Engineer: The target is a BON domain-containing protein from Streptomyces, possibly just one domain of it: MPEGMLQGIVSRADLLKVFLRPDEDIEEEVRRTVVAYLFPAFSHAIHVNVHEGVVTLRGHVRDTSLVSVAVRLVRAVEGVVDVEPHLTGESTPPTSPESM

The starting binder is this nanobody: QVQLVETGGGLVQPGGSLKLSCAASGSLSSFLLVGWYRQAPGKQRELVATMQSDGSTYSEDSVKGRFTISRDNAKNTVYLQMNSLKPEDTAVYYCNAIQLGPPPKFYWGQGTQVTVSS

Computed backbone of the complex, before any changes:
Amino acid sequence: MPEGMLQGIVSRADLLKVFLRPDEDIEEEVRRTVVAYLFPAFSHAIHVNVHEGVVTLRGHVRDTSLVSVAVRLVRAVEGVVDVEPHLTGESTPPTSPESM
Amino acid sequence: QVQLVETGGGLVQPGGSLKLSCAASGSLSSFLLVGWYRQAPGKQRELVATMQSDGSTYSEDSVKGRFTISRDNAKNTVYLQMNSLKPEDTAVYYCNAIQLGPPPKFYWGQGTQVTVSS
Repeated sequence: MPEGMLQGIVSRADLLKVFLRPDEDIEEEVRRTVVAYLFPAFSHAIHVNVHEGVVTLRGHVRDTSLVSVAVRLVRAVEGVVDVEPHLTGESTPPTSPESM
Repeated sequence: QVQLVETGGGLVQPGGSLKLSCAASGSLSSFLLVGWYRQAPGKQRELVATMQSDGSTYSEDSVKGRFTISRDNAKNTVYLQMNSLKPEDTAVYYCNAIQLGPPPKFYWGQGTQVTVSS
């Protein structure tokens, strides 16, 4: 067994509480590190919401090429269970004709 | 620990070129993202160009077509080729690298000054 795995668990309920960071702490770390780092011009326009460790990123960014990097970084933040990205680009010219 | 050292900054006339180098003390291939940021006096730090581990790149609109990010994994060095330089490109340029984690780790160089002035 790798040395990084926990052995001798106190109780399942106690362990879950220790491993689940407060949503507010996760939100602050994601906003201050990932969002501010990757999207500094848009950091005020990107909303970070966290519910039971599931991080939702919502807003508009100039270029969506870094969204996959953002998702991977957020997923690596301690306490994050899953990431739901809803970031859309404004740097892409309108590609849809006026239809529907 | 990863150390990043930038070189290649200096004073150049408008329209000129510079090539910045960022030497990493660790393997570049282990980073999720490497890139260049810049900060002019009194302004916020801004993204200039990045390169992901798969080689895909991003550049800000203000430098697109003029600046090219590249890397040499054998030398553990990231480059920024800057052409057609303008006075508004004057800033301290910082190299950056991100290790995925957990937790994610962000490494910054000390910066190199680029001054574009006639």

How does it sit?

Analyst: Every structure and outcome here is a computational prediction, not a measurement. Numbering is sequential along each chain, with no antibody scheme. The binder's Leu32 (CDR1) and Ile98, Leu100 and Pro104 (CDR3) cover a largely helical target patch of Val69, Arg72, Leu73, Ala76 and Val77. The target's Tyr37 is surrounded by the binder's Asn96, Ile98, Phe106, Trp108 and its own framework Tyr37. In CDR2, Gln52 hydrogen-bonds to the target's Ser65 backbone, and Tyr58 rests on target Asp63.

Engineer: What would you anticipate from F106I in the binder?

Analyst: A decline in predicted binding. Phe106 lies against the target's Thr33 and Tyr37, and with isoleucine no reliable complex emerges. A smaller, branched side chain probably cannot replace that flat ring.

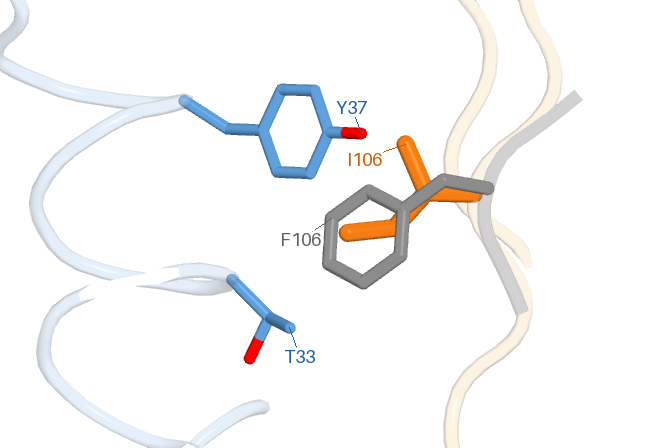
F106I beside target Thr33 and Tyr37, with the old side chain gray, the new one orange and target residues blue. Dashes in these pictures mark polar contacts in a single prediction; the text counts only contacts that most of the models share.

Engineer: How does predicted affinity change with Y58G/L100H?

Analyst: It falls steeply, and the candidate has no dependable pose. Glycine removes the ring on the target's Asp63, while histidine brings polarity to a leucine site against target Arg72, Leu73 and Ala76. Either could be responsible.

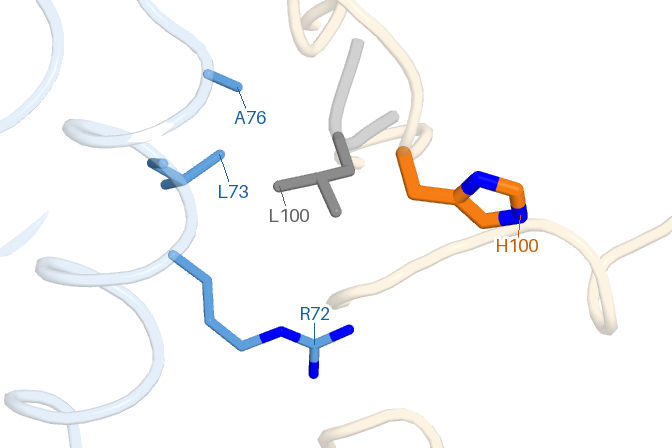
L100H laid onto the parent's pose, near target Arg72, Leu73 and Ala76.

Engineer: Is Q52H/L100Y an upgrade over the parent, our best design so far?

Analyst: No, a large predicted downgrade, again with uncertain placement. Histidine may not reproduce Gln52's hydrogen bond to the target's Ser65, and tyrosine may be too bulky for Leu100's site.

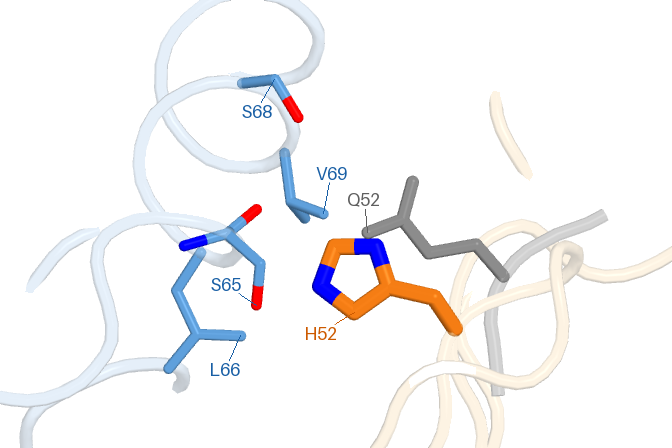
Q52H near target Ser65, Leu66 and Val69.

Engineer: Is L32F/P104L expected to bind more tightly?

Analyst: Yes, more tightly in the model. Phe32 keeps leucine's target partners, Val69, Arg72 and Leu73, and offers them a broader surface. Leu104 holds target Leu73 and Ala76 but gives up Val77, and the binder's Leu33 now reaches target Tyr37. Better hydrophobic packing is plausible, though neither substitution can be singled out. This candidate becomes the parent.

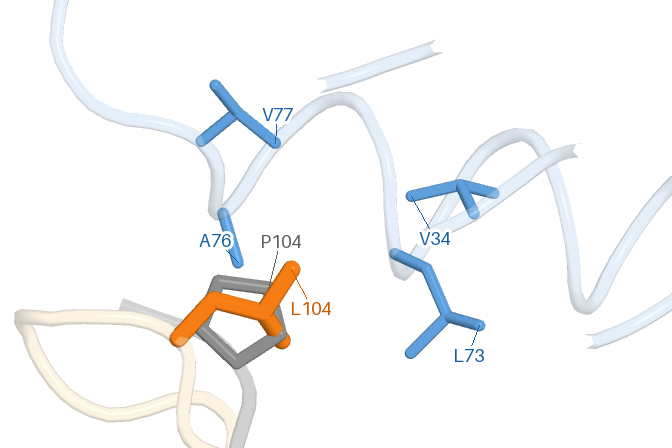
P104L near target Leu73, Ala76 and Val77.

Engineer: What outcome would you expect from F32V/L100I?

Analyst: A large predicted decline. On the target, Val32 retains only Arg72 and Ile100 only Ala76, so both lose Leu73. The binder's Ser53 gains a hydrogen bond to Arg72, which apparently cannot repay the lost packing.

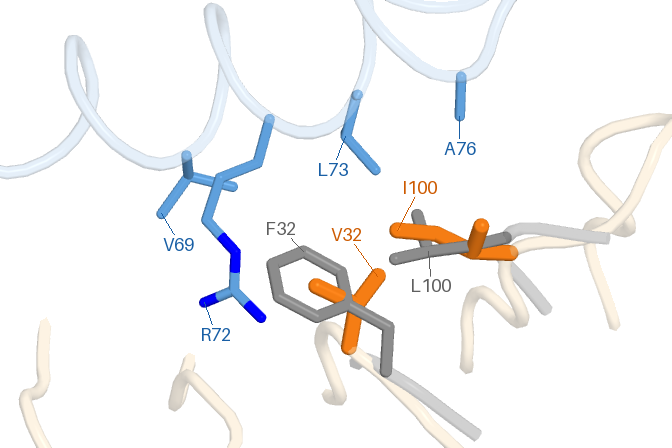
F32V/L100I against target Val69, Arg72, Leu73 and Ala76.

Engineer: Describe the change in predicted affinity with F32Y/I98V.

Analyst: It rises. Tyr32 stays on the target's Arg72 and Leu73 while releasing Val69, and Val98 keeps target Tyr37 but leaves Leu73. The binder's Leu33 picks up Leu73, and its Lys64 forms a salt bridge with target Asp63. Tyrosine may suit a site that is partly greasy and partly charged, but the credit belongs to the pair. Both carry forward into the new parent.

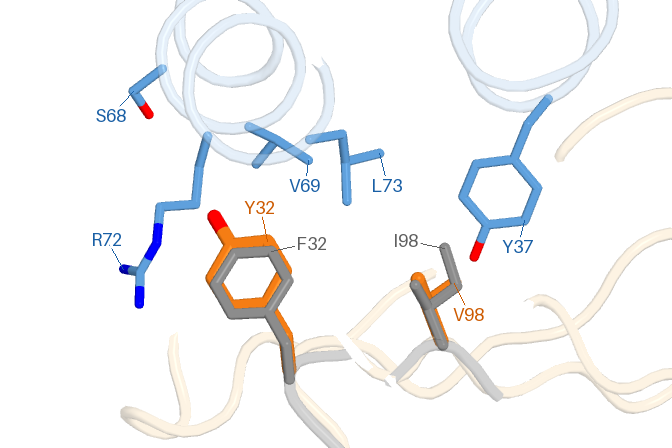
F32Y/I98V near target Tyr37, Val69, Arg72 and Leu73.

Engineer: Would L33Q/Y58D be an upgrade?

Analyst: No, it's predicted to be a major downgrade. Leu33 nestles among the target's Tyr37, Val69 and Leu73, whereas polar glutamine only grazes the last two. The binder shifts, and position 58 leaves target Asp63 and Leu66 for Val69 and a salt bridge with Arg72. Despite some new contacts, the salt bridges from binder Glu60 to target Arg62 and from Lys64 to Asp63 both break.

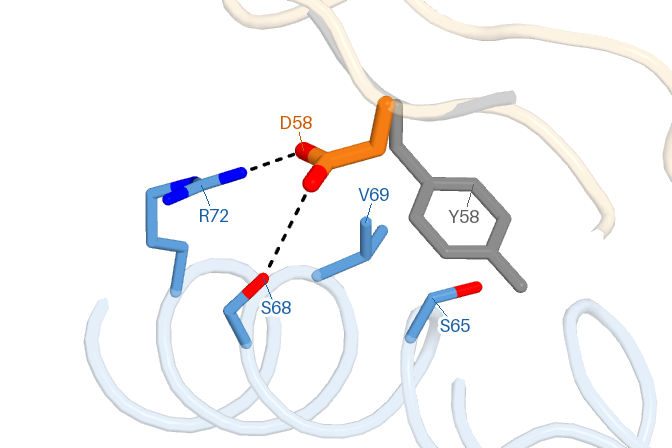
Y58D with the parent laid onto the new pose, near target Ser65, Val69 and Arg72.

Engineer: Does Y58S/F106W bind more tightly in the predictions?

Analyst: No, about as tightly. Ser58 trades packing for a hydrogen bond to the target's Asp63, and Trp106 adds target Val34 and Leu73 to Thr33 and Tyr37. Meanwhile the binder's Leu33 loses Tyr37 and Leu73, and Lys64 loses its salt bridge. Gains and losses may cancel, and the parent stays.

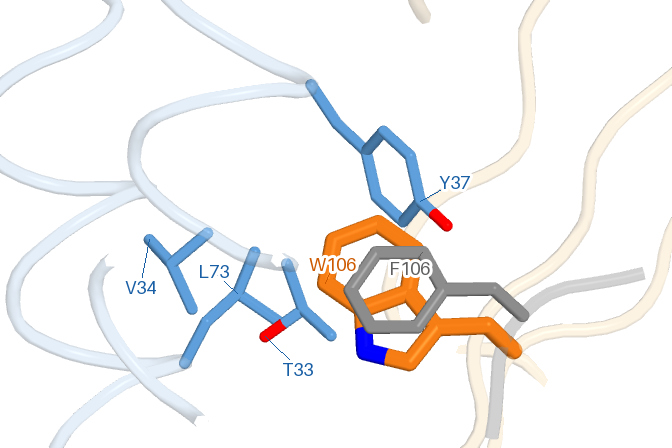
F106W against target Thr33, Val34, Tyr37 and Leu73.

Engineer: What would you anticipate for Y58F/L104Y?

Analyst: A decline in modelled binding. Phe58 keeps the target's Asp63 and Leu66. Tyr104 keeps target Ala76, adds Val77 and hydrogen-bonds to the Leu73 backbone. These contacts look favorable, so they don't explain the result.

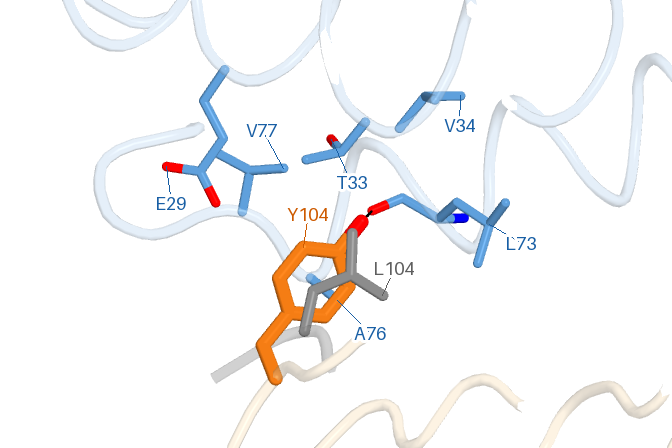
L104Y near target Leu73, Ala76 and Val77.

Engineer: Where does N96V/F106Q take predicted affinity?

Analyst: Far down, with no trustworthy pose. Valine cannot make Asn96's hydrogen bond to the target's Tyr37, and glutamine replaces the ring lying against that same residue. Disturbing both probably undermines this part of the interface.

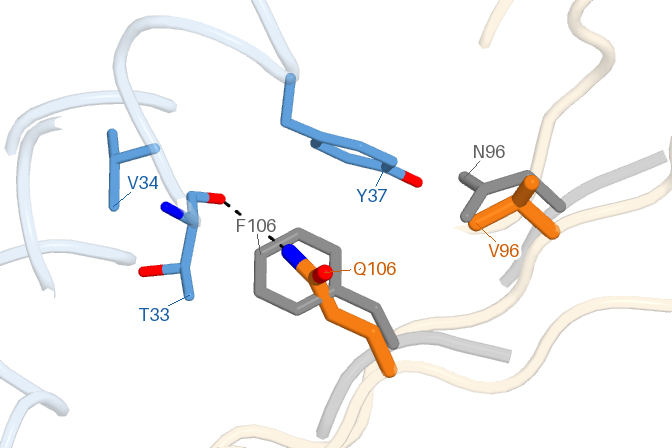
N96V/F106Q near target Thr33, Val34 and Tyr37.

Engineer: Is L33Y/Q52I an upgrade on the parent?

Analyst: No, a predicted downgrade. Tyr33 keeps the target's Tyr37 and Val69 but exchanges Leu73 for Leu38. Ile52 hardly reaches target Val69, which glutamine rests against.

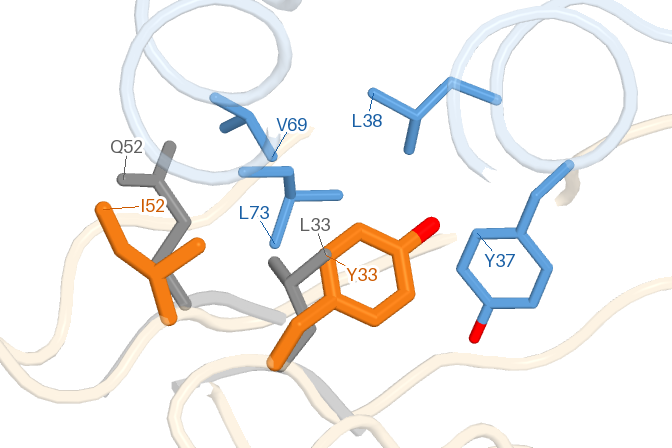
L33Y/Q52I near target Tyr37, Leu38, Val69 and Leu73.

Engineer: Would L33Y alone be expected to bind more tightly than the parent?

Analyst: No, much less tightly in the model. Tyrosine makes the same exchange of target Leu73 for Leu38, suggesting that it fits this space less well than leucine. Q52I therefore seems to soften the damage in the previous candidate, for reasons the contacts don't reveal.

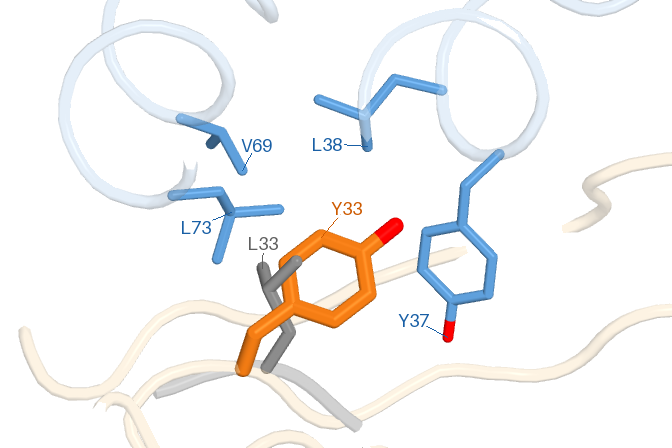
L33Y near target Tyr37, Leu38, Val69 and Leu73.

Engineer: What do you expect from Y32L/L33I?

Analyst: A steep predicted decline. Leu32 still meets the target's Arg72 and Leu73, but Ile33 merely brushes target Tyr37, Val69 and Leu73. Isoleucine branches closer to the backbone than leucine, so shape may matter here as much as hydrophobicity. Losing the ring at 32 could also contribute.

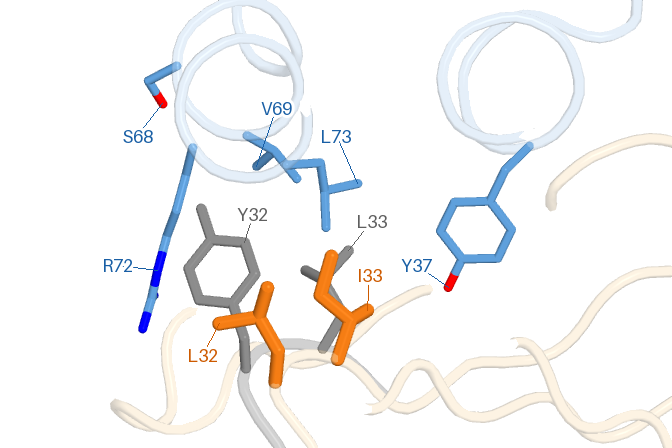
Y32L/L33I near target Tyr37, Val69, Arg72 and Leu73.

Engineer: How does predicted affinity respond to Y58D/N96Y?

Analyst: It drops sharply. Asp58 hydrogen-bonds to the target's Ser65 and keeps Leu66, but puts a negative charge beside Asp63, which likely repels it. Tyr96 finds no stable partner. The pose moves, and the binder's Leu33 and Val98 both lose target Tyr37.

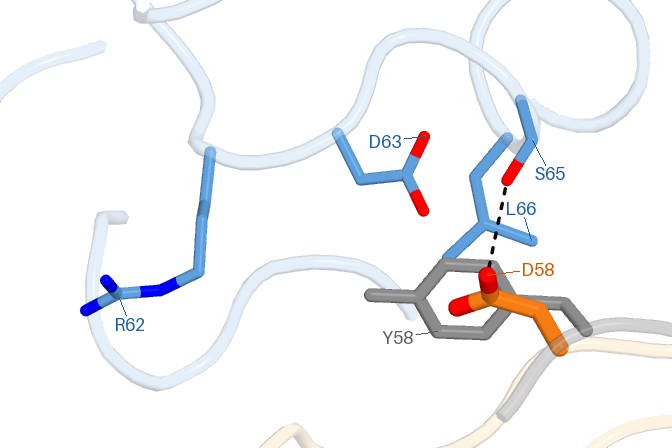
Y58D near target Arg62, Asp63, Ser65 and Leu66.

Engineer: Does Y58L/N96F count as an upgrade?

Analyst: No, it's a downgrade in the predictions. Leu58 lies on the target's Ser65 and Leu66, away from Asp63. Phe96 makes no lasting contact, forfeiting the hydrogen bond to target Tyr37. The binder's Phe106 gains target Leu73, but Leu33's packing thins and Lys64's salt bridge goes. A ring may simply not fit at 96.

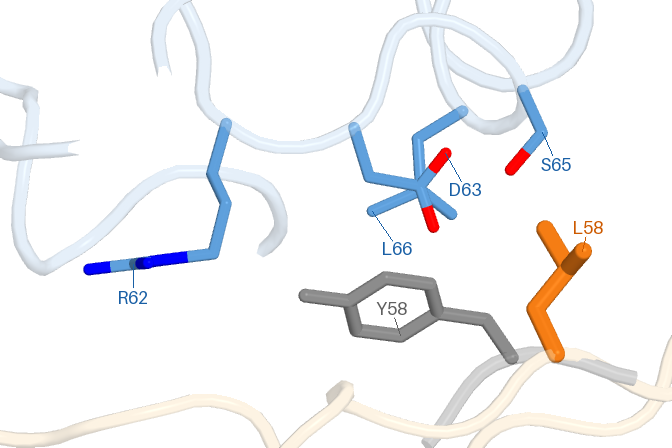
Y58L near target Asp63, Ser65 and Leu66.

Engineer: Is Y32W/F106D predicted to bind more tightly?

Analyst: No, far less tightly, and its placement is unreliable. Aspartate puts a charge where Phe106 covers the target's Thr33 and Tyr37, a likely penalty. Tryptophan might also crowd target Arg72 and Leu73, but its effect can't be separated.

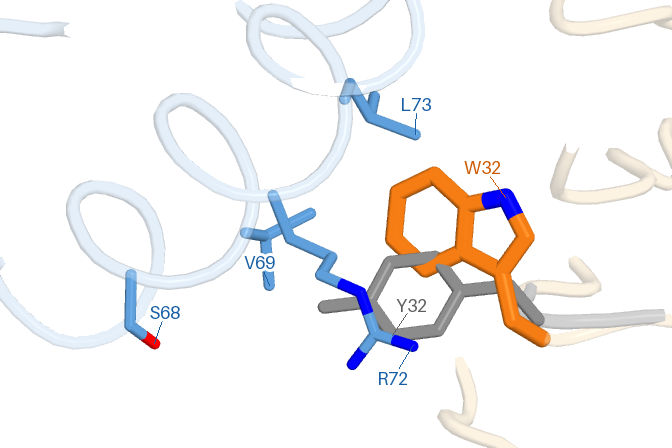
Y32W laid onto the parent's pose, near target Val69, Arg72 and Leu73.

Engineer: What would you anticipate from Q52T/K105R?

Analyst: Essentially no change in predicted binding. The shorter Thr52 only skims the target's Val69, and neither lysine nor arginine at 105 steadily engages the target. The salt bridge from binder Glu60 to target Arg62 disappears with little apparent cost. The parent stays.

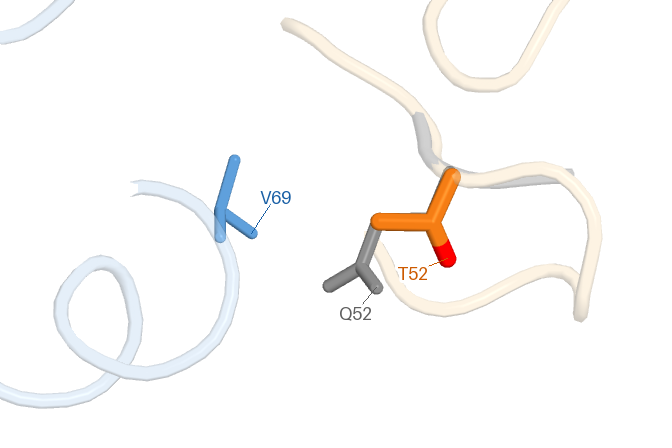
Q52T beside target Val69.

Engineer: Describe what N96S does to predicted affinity.

Analyst: It rises. Serine preserves both the hydrogen bond and the packing with the target's Tyr37. The binder's Phe106 gains target Val34, while Leu33 loses Tyr37 and Leu73. A smaller polar side chain may let its neighbors settle more comfortably. This lone substitution earns the credit and carries forward.

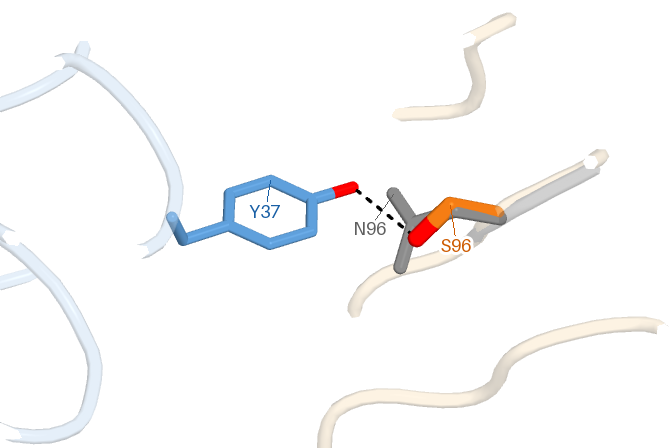
N96S beside target Tyr37.

Engineer: Which design comes out best overall?

Analyst: That one, which is L32Y/N96S/I98V/P104L relative to the start. It has a confidently modelled interface and far better predicted binding. Its sequence is: QVQLVETGGGLVQPGGSLKLSCAASGSLSSFYLVGWYRQAPGKQRELVATMQSDGSTYSEDSVKGRFTISRDNAKNTVYLQMNSLKPEDTAVYYCSAVQLGPPLKFYWGQGTQVTVSS

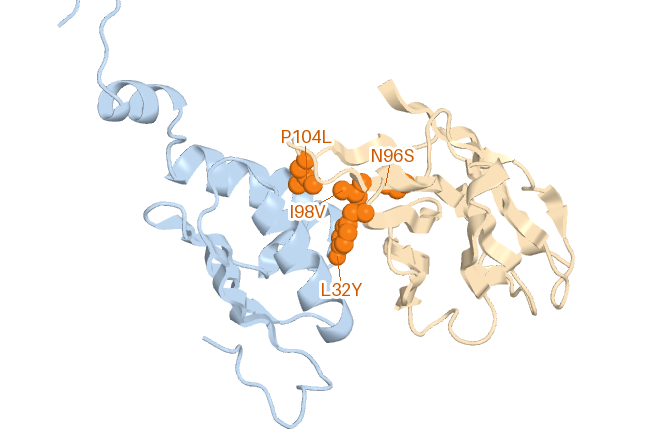
The final complex, with the target pale blue, the binder pale orange and side chains that differ from the start as orange spheres.

Engineer: So what does this target want from a binder?

Analyst: The predictions favor enclosing the target's Tyr37 with a small hydrogen-bonding residue at binder position 96, best serine, and an aromatic ring at 106, supported by the binder's Val98, Tyr37 and Trp108. Across target Val69, Arg72, Leu73 and Ala76, they favor tyrosine or phenylalanine at binder position 32 and leucines at 33, 100 and 104. The binder's Tyr58 suits target Asp63 and Leu66, while 52 and 105 appear more tolerant.

They disfavor tyrosine at 33 and, judging from paired substitutions, glutamine or isoleucine there, valine at 32, aspartate at 58, rings at 96 and losing the ring at 106. Extra hydrogen bonds or salt bridges do not reliably improve predicted binding, particularly when hydrophobic packing is given up.